The target was a helix-turn-helix transcriptional regulator from Bacteroides: MDWNFISTVKRHVENNIDNQSFNVETLCSLMGMSRTSFYNKLKSLTDQAPADYIRLIRLEYAIRLLKEGEHNITEISEMTGFNDARYFRQVFKKHFNVSPSQYGKKIREHR

The starting binder was a nanobody, numbered sequentially along its chain: EVQLVESGGGVVQPGGSLRLSCVASRITISGKIMAWYRQTPGNQRDWLATIFGDDVTIYADSVKGRFTVSRDNAKNTVYLQMNSLRPEDTALYYCRDVFFNYWGQGTLVTVSS

Computed backbone of the complex, before any changes:
């Protein structure tokens, strides 16, 4: 696995974590790559489309915020660059098979 | 290359127990979000359980109370303890690293008398 490529992708997304306008086009520009070249390389390494991978990185950040317990779901969705809380819940469940609320409830039970 | 290898499957009678193992190589599972799935012929993979980086576990309703996920960081292994097995649990079982869409080859569990 090309860890330098993956870590650079993660760094760019995290530096723009709350920017709702950050997209695949912006990421490709920051990586200095064409859209096609970026797509092919990311797909070969992760078996994920670039848009899905950006959302996955945002969800990883959201998990950290959920664990801290200082923000509600709506606040976390905004802090992590999603359009709205409903979409955030859908994408979170798509990748982790549980809702953000289910995860948050489990953390509180383990306190 | 990153590999996930499931093992521990076999033939067991209804009411029996099995412990499945998922050994990872070239990736450290400590702090990773891992999940277990199963698949019957002609069907999509069904999600069973997720273990988060902080070891919080959440289960599908169909297996809650019967299945337990754990991890042993020293052995780089995720486990699925399956108790009170039923014929409908017969399936090919997979583990997955949620962030890097890695799938193992699966381990077959057959529950029959």
């Amino acid at each position: 696995m090309d860890w330098n490529f993956i870590s650079t992708v993660k760094r760019h997304v995290e530096n723009n974590i709350d920017n709702q306008s950050f997209n695949v086009e912006t990421l490709c520009s920051l990586m200095g790559m064409s859209r096609t070249s970026f797509y092919n390389k990311l797909k070969s390494l992760t078996d994920q489309a670039p848009a899905d991978y950006i959302r996955l990185i945002r969800l990883e950040y959201a998990i950290r915020l959920l664990k801290e317990g200082e923000h509600n779901i709506t606040e976390i969705s905004e802090m992590t660059g999603f359009n709205d809380a409903r979409y955030f819940r859908q994408v979170f469940k798509k990748h982790f098979n549980v809702s953000p609320s289910q995860y948050g409830k489990k953390i509180r039970e383990h306190r | 290359e990153v590999q996930l290898v499931e093992s521990g499957g076999g033939v067991v009678q209804p009411g029996g127990s099995l412990r499945l193992s998922c050994v990872a190589s070239r990736i450290t599972i400590s702090g990773k979000i891992m999940a277990w799935y199963r698949q019957t012929p002609g069907n999509q993979r069904d999600w069973l359980a997720t273990i988060f980086g902080d070891d919080v576990t959440i289960y599908a309703d169909s297996v809650k109370g019967r299945f337990t996920v754990s991890r042993d960081n020293a052995k780089n292994t995720v486990y699925l303890q399956m108790n009170s097995l039923r014929p409908e649990d017969t399936a090919l079982y997979y583990c997955r690293d949620v962030f890097f869409n890695y799938w193992g080859q699966g381990t077959l569990v057959t529950v029959s008398s």

All structures and effects on binding were computed, not measured.

The first step made two edits to the binder, I58→M in CDR2 and F99→M in CDR3, and the modelled interface improved. M58 kept the isoleucine's contacts with target V98, Y103 and K106 and also reached Q102. M99 stayed against target L56 and E60 while trading F96 for I57. Methionine is unbranched and flexible, which may have helped it follow these surfaces, though neither edit was tested alone. Both were carried forward as the working design.

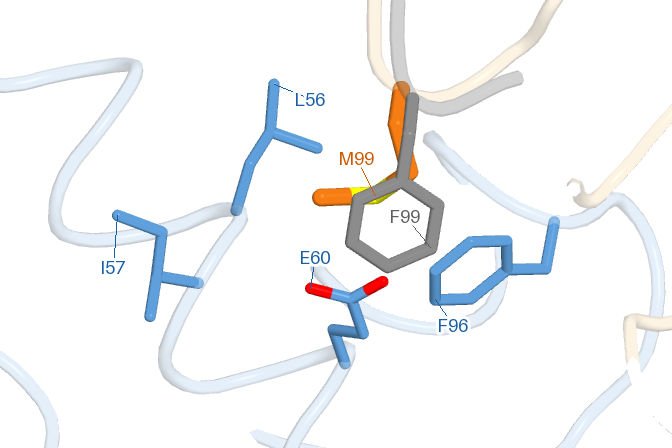
F99→M beside target L56, I57, E60 and F96, with the old side chain gray, the new one orange and target residues blue. Each close-up shows one of several predicted models, with close polar atoms joined by dashes; a bond that most other predictions lack is treated as absent in the text.

Combining T50→V and F52→L in CDR2 with V98→T in CDR3 gave a large predicted loss. Beforehand, binder F52 had rested against target I63, F96 and Y103, while binder V98 met target F96 and T50 grazed it. The variant could not be placed reliably on the target, so there were no new contacts to explain the result. The working design stayed as it was.

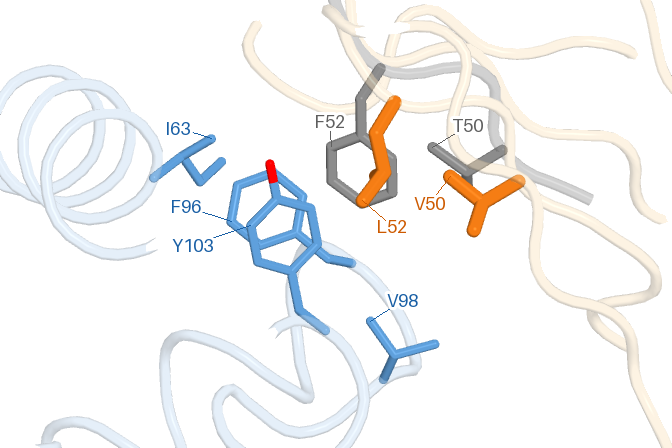
F52→L and T50→V, with target I63, F96, V98 and Y103.

Next came binder V98→M alone, for a predicted gain. The valine had leaned on target F96, whereas the methionine lay against H95 and hydrogen-bonded to it through its own backbone. Elsewhere, binder M99 reached target Y53, the backbone of binder R26 bonded to target W3, and binder N101 formed a backbone-to-backbone hydrogen bond with target T46. Despite some lost contact at binder F100 and Y102, the longer side chain may have let CDR3 settle more favorably. M98 joined the working design.

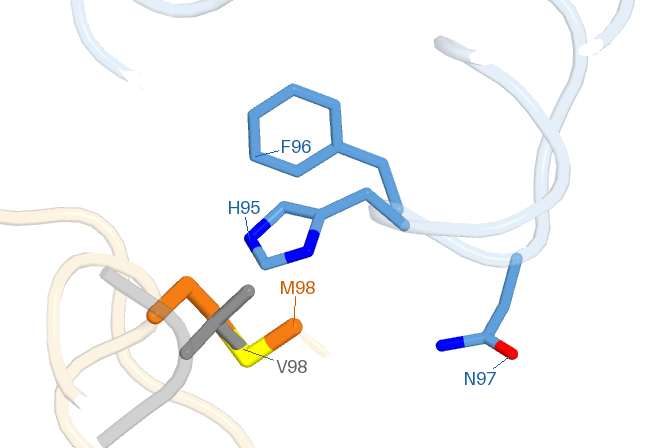
Binder V98→M, with target H95, F96 and N97.

With V56→L and M99→L, the modelled interface deteriorated sharply. In CDR2, L56 retained target Y103, K106 and I107 and added H110. L99, however, gave up target Y53, L56 and I57, touching E60 and F96, and binder N101 lost its backbone bond to target T46. A branched side chain at 99 may have unsettled the loop, although its effect could not be separated from that of L56. Neither edit was kept.

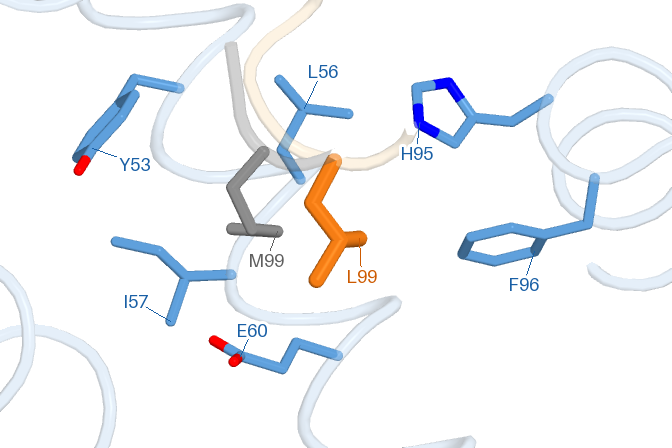
M99→L among target Y53, L56, I57, E60, H95 and F96.

The pairing of M58→Y with N101→D produced a large predicted loss. Y58 made new hydrogen bonds to the backbone of target Q102 and Y103. In CDR3, N101 had bonded to target T46 and D47, but the aspartate lost those bonds and put a negative charge close to D47. Repulsion between the carboxylates was a plausible cause, though the bulkier tyrosine could also have contributed.

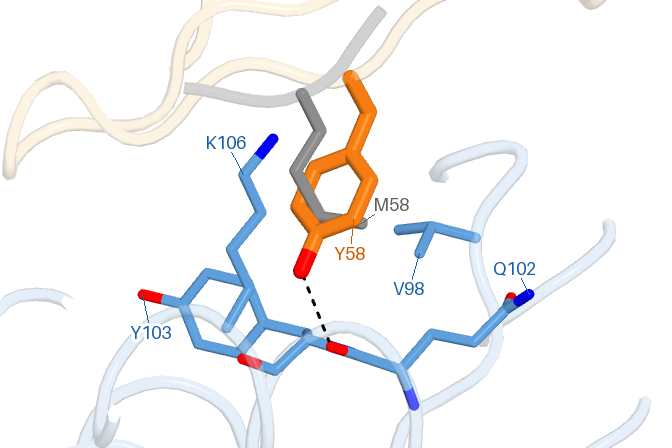
M58→Y, with target V98, Q102, Y103 and K106.

The following step tried M58→S and M99→R, and the modelled interface deteriorated badly. The small serine only brushed the patch around target V98 and K106 that methionine had covered. R99 made a backbone hydrogen bond to target Q48 but left Y53, L56, I57 and E60, forming no salt bridge with the glutamate. Both edits put polar groups where a nonpolar chain had fitted, which probably accounted for the cost.

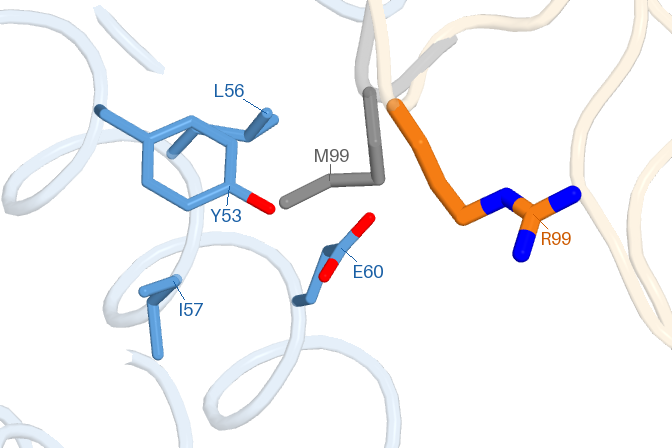
M99→R, with target Y53, L56, I57 and E60.

R26→T, T57→V and F100→L, one edit in each CDR, together yielded a predicted gain. T26 lost the backbone bond to target W3, and V57, like the threonine before it, only skimmed target K106. L100 kept target T46 and let go of W3. Meanwhile, the backbone of binder M99 bonded to target Q48, and binder N101 switched its hydrogen bond from the side chain of target D47 to its backbone. A better fit along this stretch of the target may have outweighed the lost contacts, but no single edit could be credited. All three entered the working design.

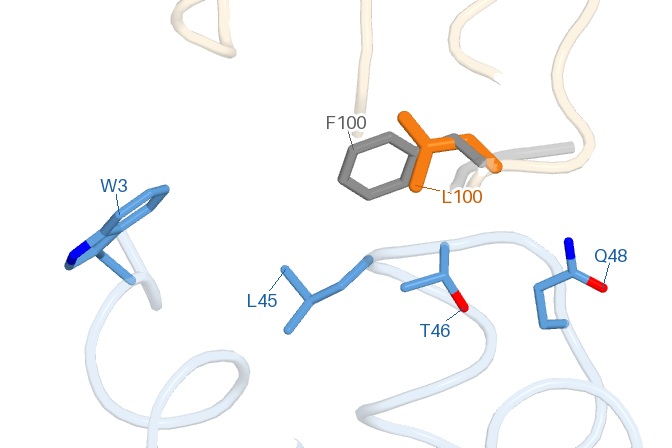
F100→L, with target W3, L45, T46 and Q48.

Restoring the starting residues through M58→I, M98→V and M99→F caused a large predicted loss. I58 and F99 touched the same target residues as the methionines had, while binder V98 moved from target H95 back to F96. Binder L100 and N101 also lost links to target T46 and D47. This agreed with the earlier gain from M98 alone and suggested that an edit could matter through its effect on neighboring residues.

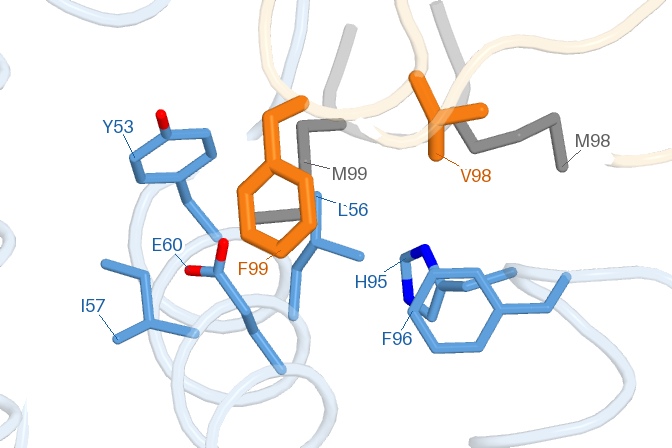
M99→F and M98→V, with target Y53, L56, I57, E60, H95 and F96.

After the single edit F52→H, the modelled interface deteriorated greatly. Phenylalanine had contacted target I63 and Y103, and histidine held on to Y103 alone. Hydrogen bonds from CDR3 to target D47 and Q48 also disappeared. The smaller, more polar ring was probably a poor match for this hydrophobic patch, and F52 remained.

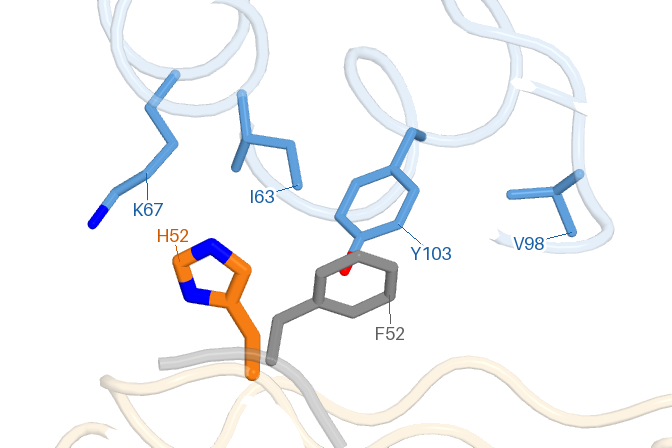
F52→H, with target I63, K67, V98 and Y103.

Y102→R, at the end of CDR3, left the modelled interface about level. The tyrosine had hydrogen-bonded to the backbone of target S44 and lain against T46 and D47. Arginine bonded to the backbones of S44 and L45 but gave up that packing, and binder N101 lost its bonds to the target backbone. The changes appeared to offset each other, and the working design kept Y102.

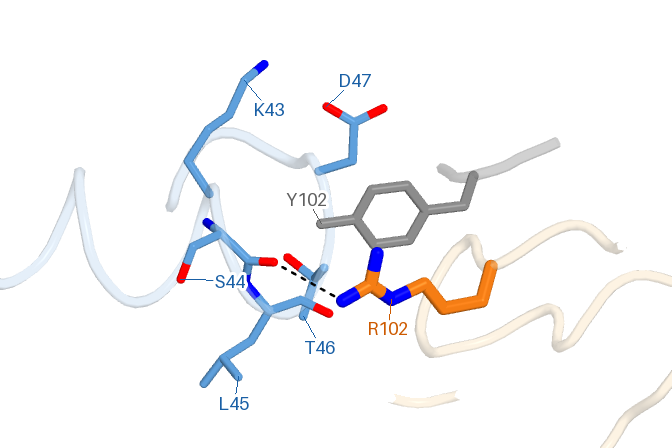
Y102→R, with target K43, S44, L45, T46 and D47.

A step combining V56→I, M98→F and L100→G ended in a large predicted loss. I56 added target H110, and F98 spread across target L56, H95 and F96, though without the backbone bond to H95. G100, having no side chain, kept only faint contact with target T46, and backbone bonds from binder M99 and N101 were lost too. Glycine's flexibility or the bulk of the new ring may have disturbed CDR3.

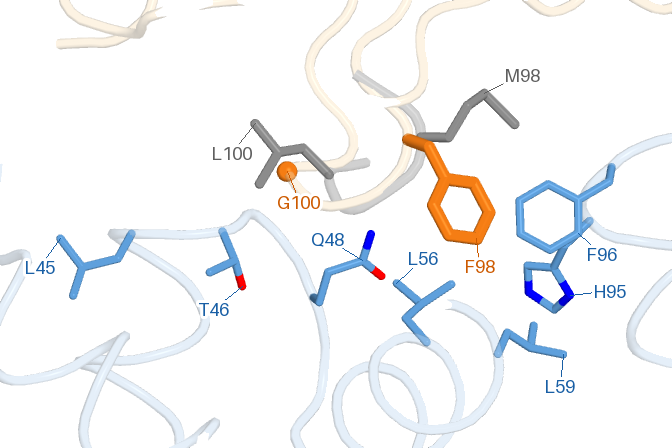
M98→F and L100→G, with target L45, T46, Q48, L56, L59, H95 and F96.

When I33→T in CDR1 was paired with L100→I, the modelled interface deteriorated, though less steeply. T33 still met target F96, but offered its ring a smaller, more polar surface. I100, branched closer to the backbone than leucine, made only glancing contact with target T46 and Q48. Either edit could have loosened the packing, and both were dropped.

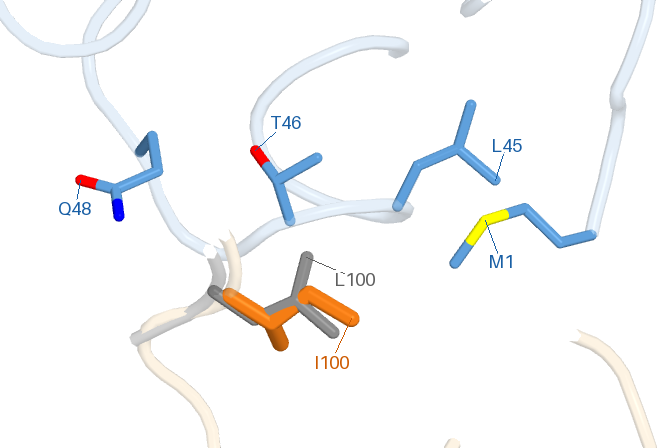
L100→I, with target M1, L45, T46 and Q48.

D54→E in CDR2 brought a large predicted loss by itself. The aspartate had sat against target K67 and hydrogen-bonded to Y103, whereas the glutamate found no stable partner. Some CDR3 contacts went as well. Because the charge was unchanged, the site seemed to depend on reach: one extra methylene group probably carried the carboxylate out of position.

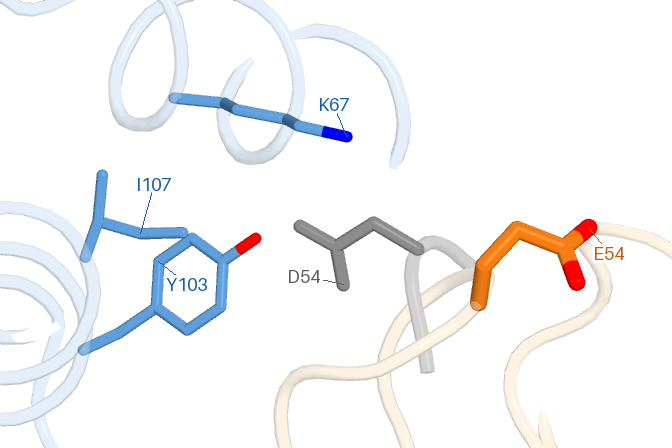
D54→E, with target K67, Y103 and I107.

Under M58→I, M98→V and M99→L, the modelled interface deteriorated severely. I58 preserved the methionine's contacts, but binder V98 again exchanged target H95 for F96. L99 also turned toward F96, losing target I57 and the backbone bond to Q48. As in the step that had placed phenylalanine at 99, binder L100 and N101 lost links to target T46 and D47, suggesting a similar shift of the loop. The methionines stayed.

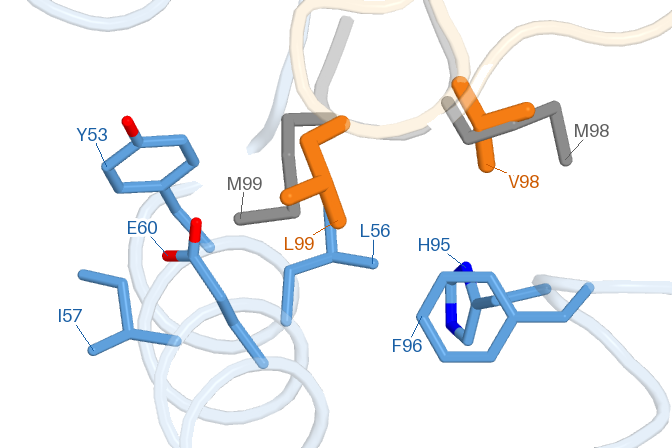
M99→L and M98→V, with target Y53, L56, I57, E60, H95 and F96.

F52→W made no appreciable difference to predicted binding. The larger ring retained target I63 and Y103 and extended to F92, F96 and V98, while binder M99 lost its backbone bond to target Q48. Set beside the histidine result, this suggested that the site accepted a large hydrophobic ring without rewarding extra bulk. The working design retained phenylalanine.

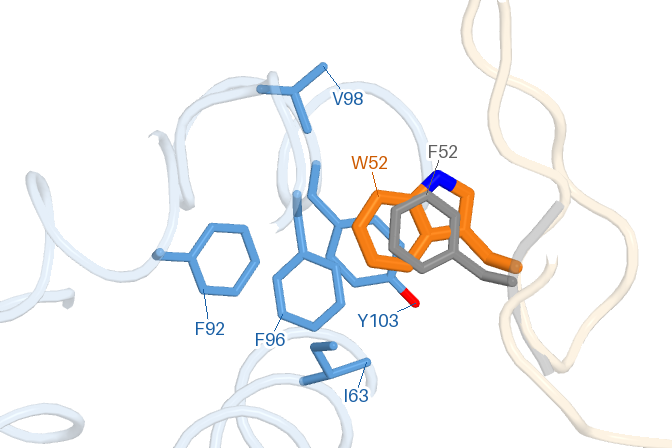
F52→W, with target I63, F92, F96, V98 and Y103.

F52→W was then combined with D54→N and M99→I, at a large predicted loss. No dependable bound arrangement emerged, so the new contacts were unknown. Since tryptophan alone had been tolerated, suspicion fell on the other edits or on the combination. Asparagine removed the negative charge beside target K67, and isoleucine introduced branching where methionine had lain along target L56, I57 and E60.

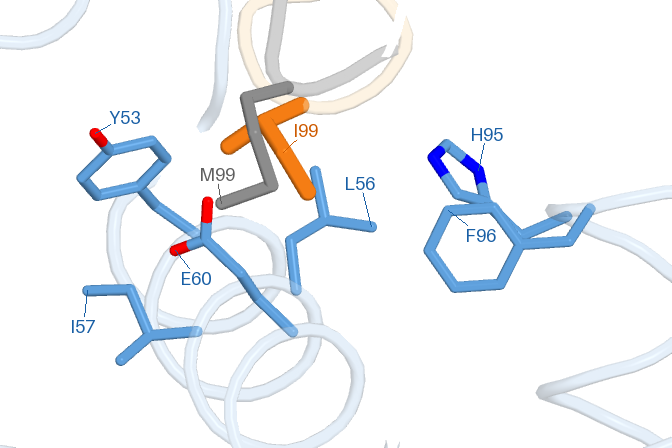
M99→I overlaid on the working design's pose, with target Y53, L56, I57, E60, H95 and F96.

With T26→R, V56→L and L100→N, the modelled interface deteriorated. Binder position 26 made no lasting contact as either residue. Binder L56 added target Y103 and H110, and N100 kept target T46 while hydrogen-bonding to Y53. Against that, binder M99 lost its bond to target Q48, and N101 its bonds to the backbone of target T46 and D47. The new contacts apparently did not compensate, and none of these edits was kept.

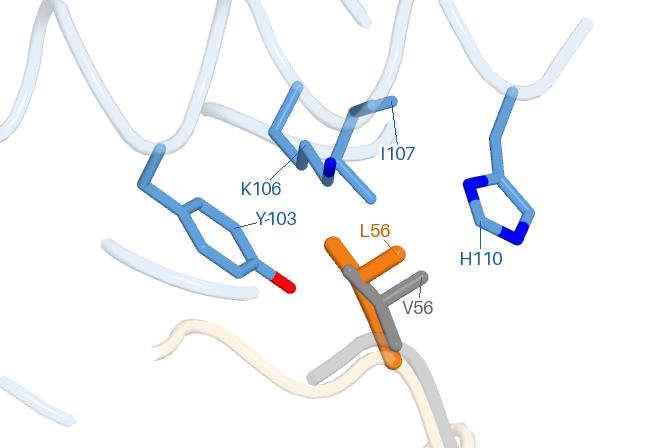
V56→L, with target Y103, K106, I107 and H110.

The best design overall was the working design from the seventh step, carrying R26→T, T57→V, I58→M, V98→M, F99→M and F100→L. It showed a large predicted gain over the start, and its interface was modelled with confidence.

Its sequence was: EVQLVESGGGVVQPGGSLRLSCVASTITISGKIMAWYRQTPGNQRDWLATIFGDDVVMYADSVKGRFTVSRDNAKNTVYLQMNSLRPEDTALYYCRDMMLNYWGQGTLVTVSS

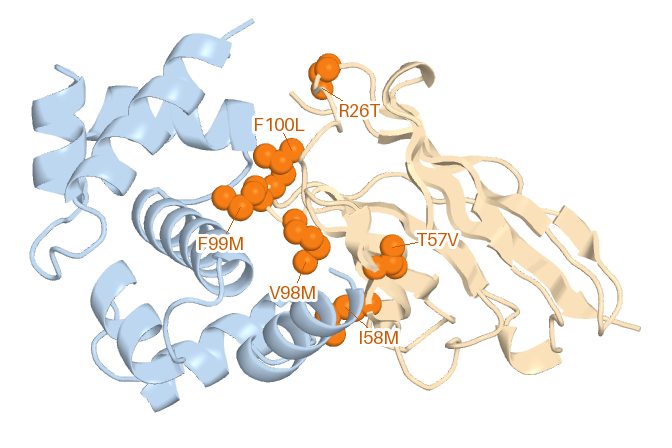
The whole final complex, with the target pale blue, the binder pale orange and the side chains that differ from the start as orange spheres.

In CDR2, the predictions favored a large hydrophobic ring at 52, phenylalanine or tryptophan, against target I63 and Y103, and a short aspartate at 54 beside target K67 and Y103. Single edits supported both preferences. Binder V56 and M58 covered the neighboring surface of target V98, Q102, Y103, K106 and I107, although they were varied only in combinations. Outside this loop, binder I33 met target F96, while the unedited framework residues Y37 and W47 engaged target N97 and, for W47, V98.

In CDR3, the predictions favored methionine at 98 against target H95, the only gain traced to a single edit. With less certainty, they favored another methionine at 99 along target L56, I57 and E60, leucine at 100 on target T46, and a neutral asparagine at 101 bonding to the backbone of target T46 and D47. Tyrosine and arginine served about equally at 102.

The predictions argued most directly against histidine at 52 and glutamate at 54. Combined edits also cautioned against a negative charge near target D47, branched or charged side chains at 99, serine at 58 and glycine at 100. Touching more of the target was not enough: the predictions favored side chains that fitted its hydrophobic patches while leaving CDR3 hydrogen-bonded along target T46 to Q48.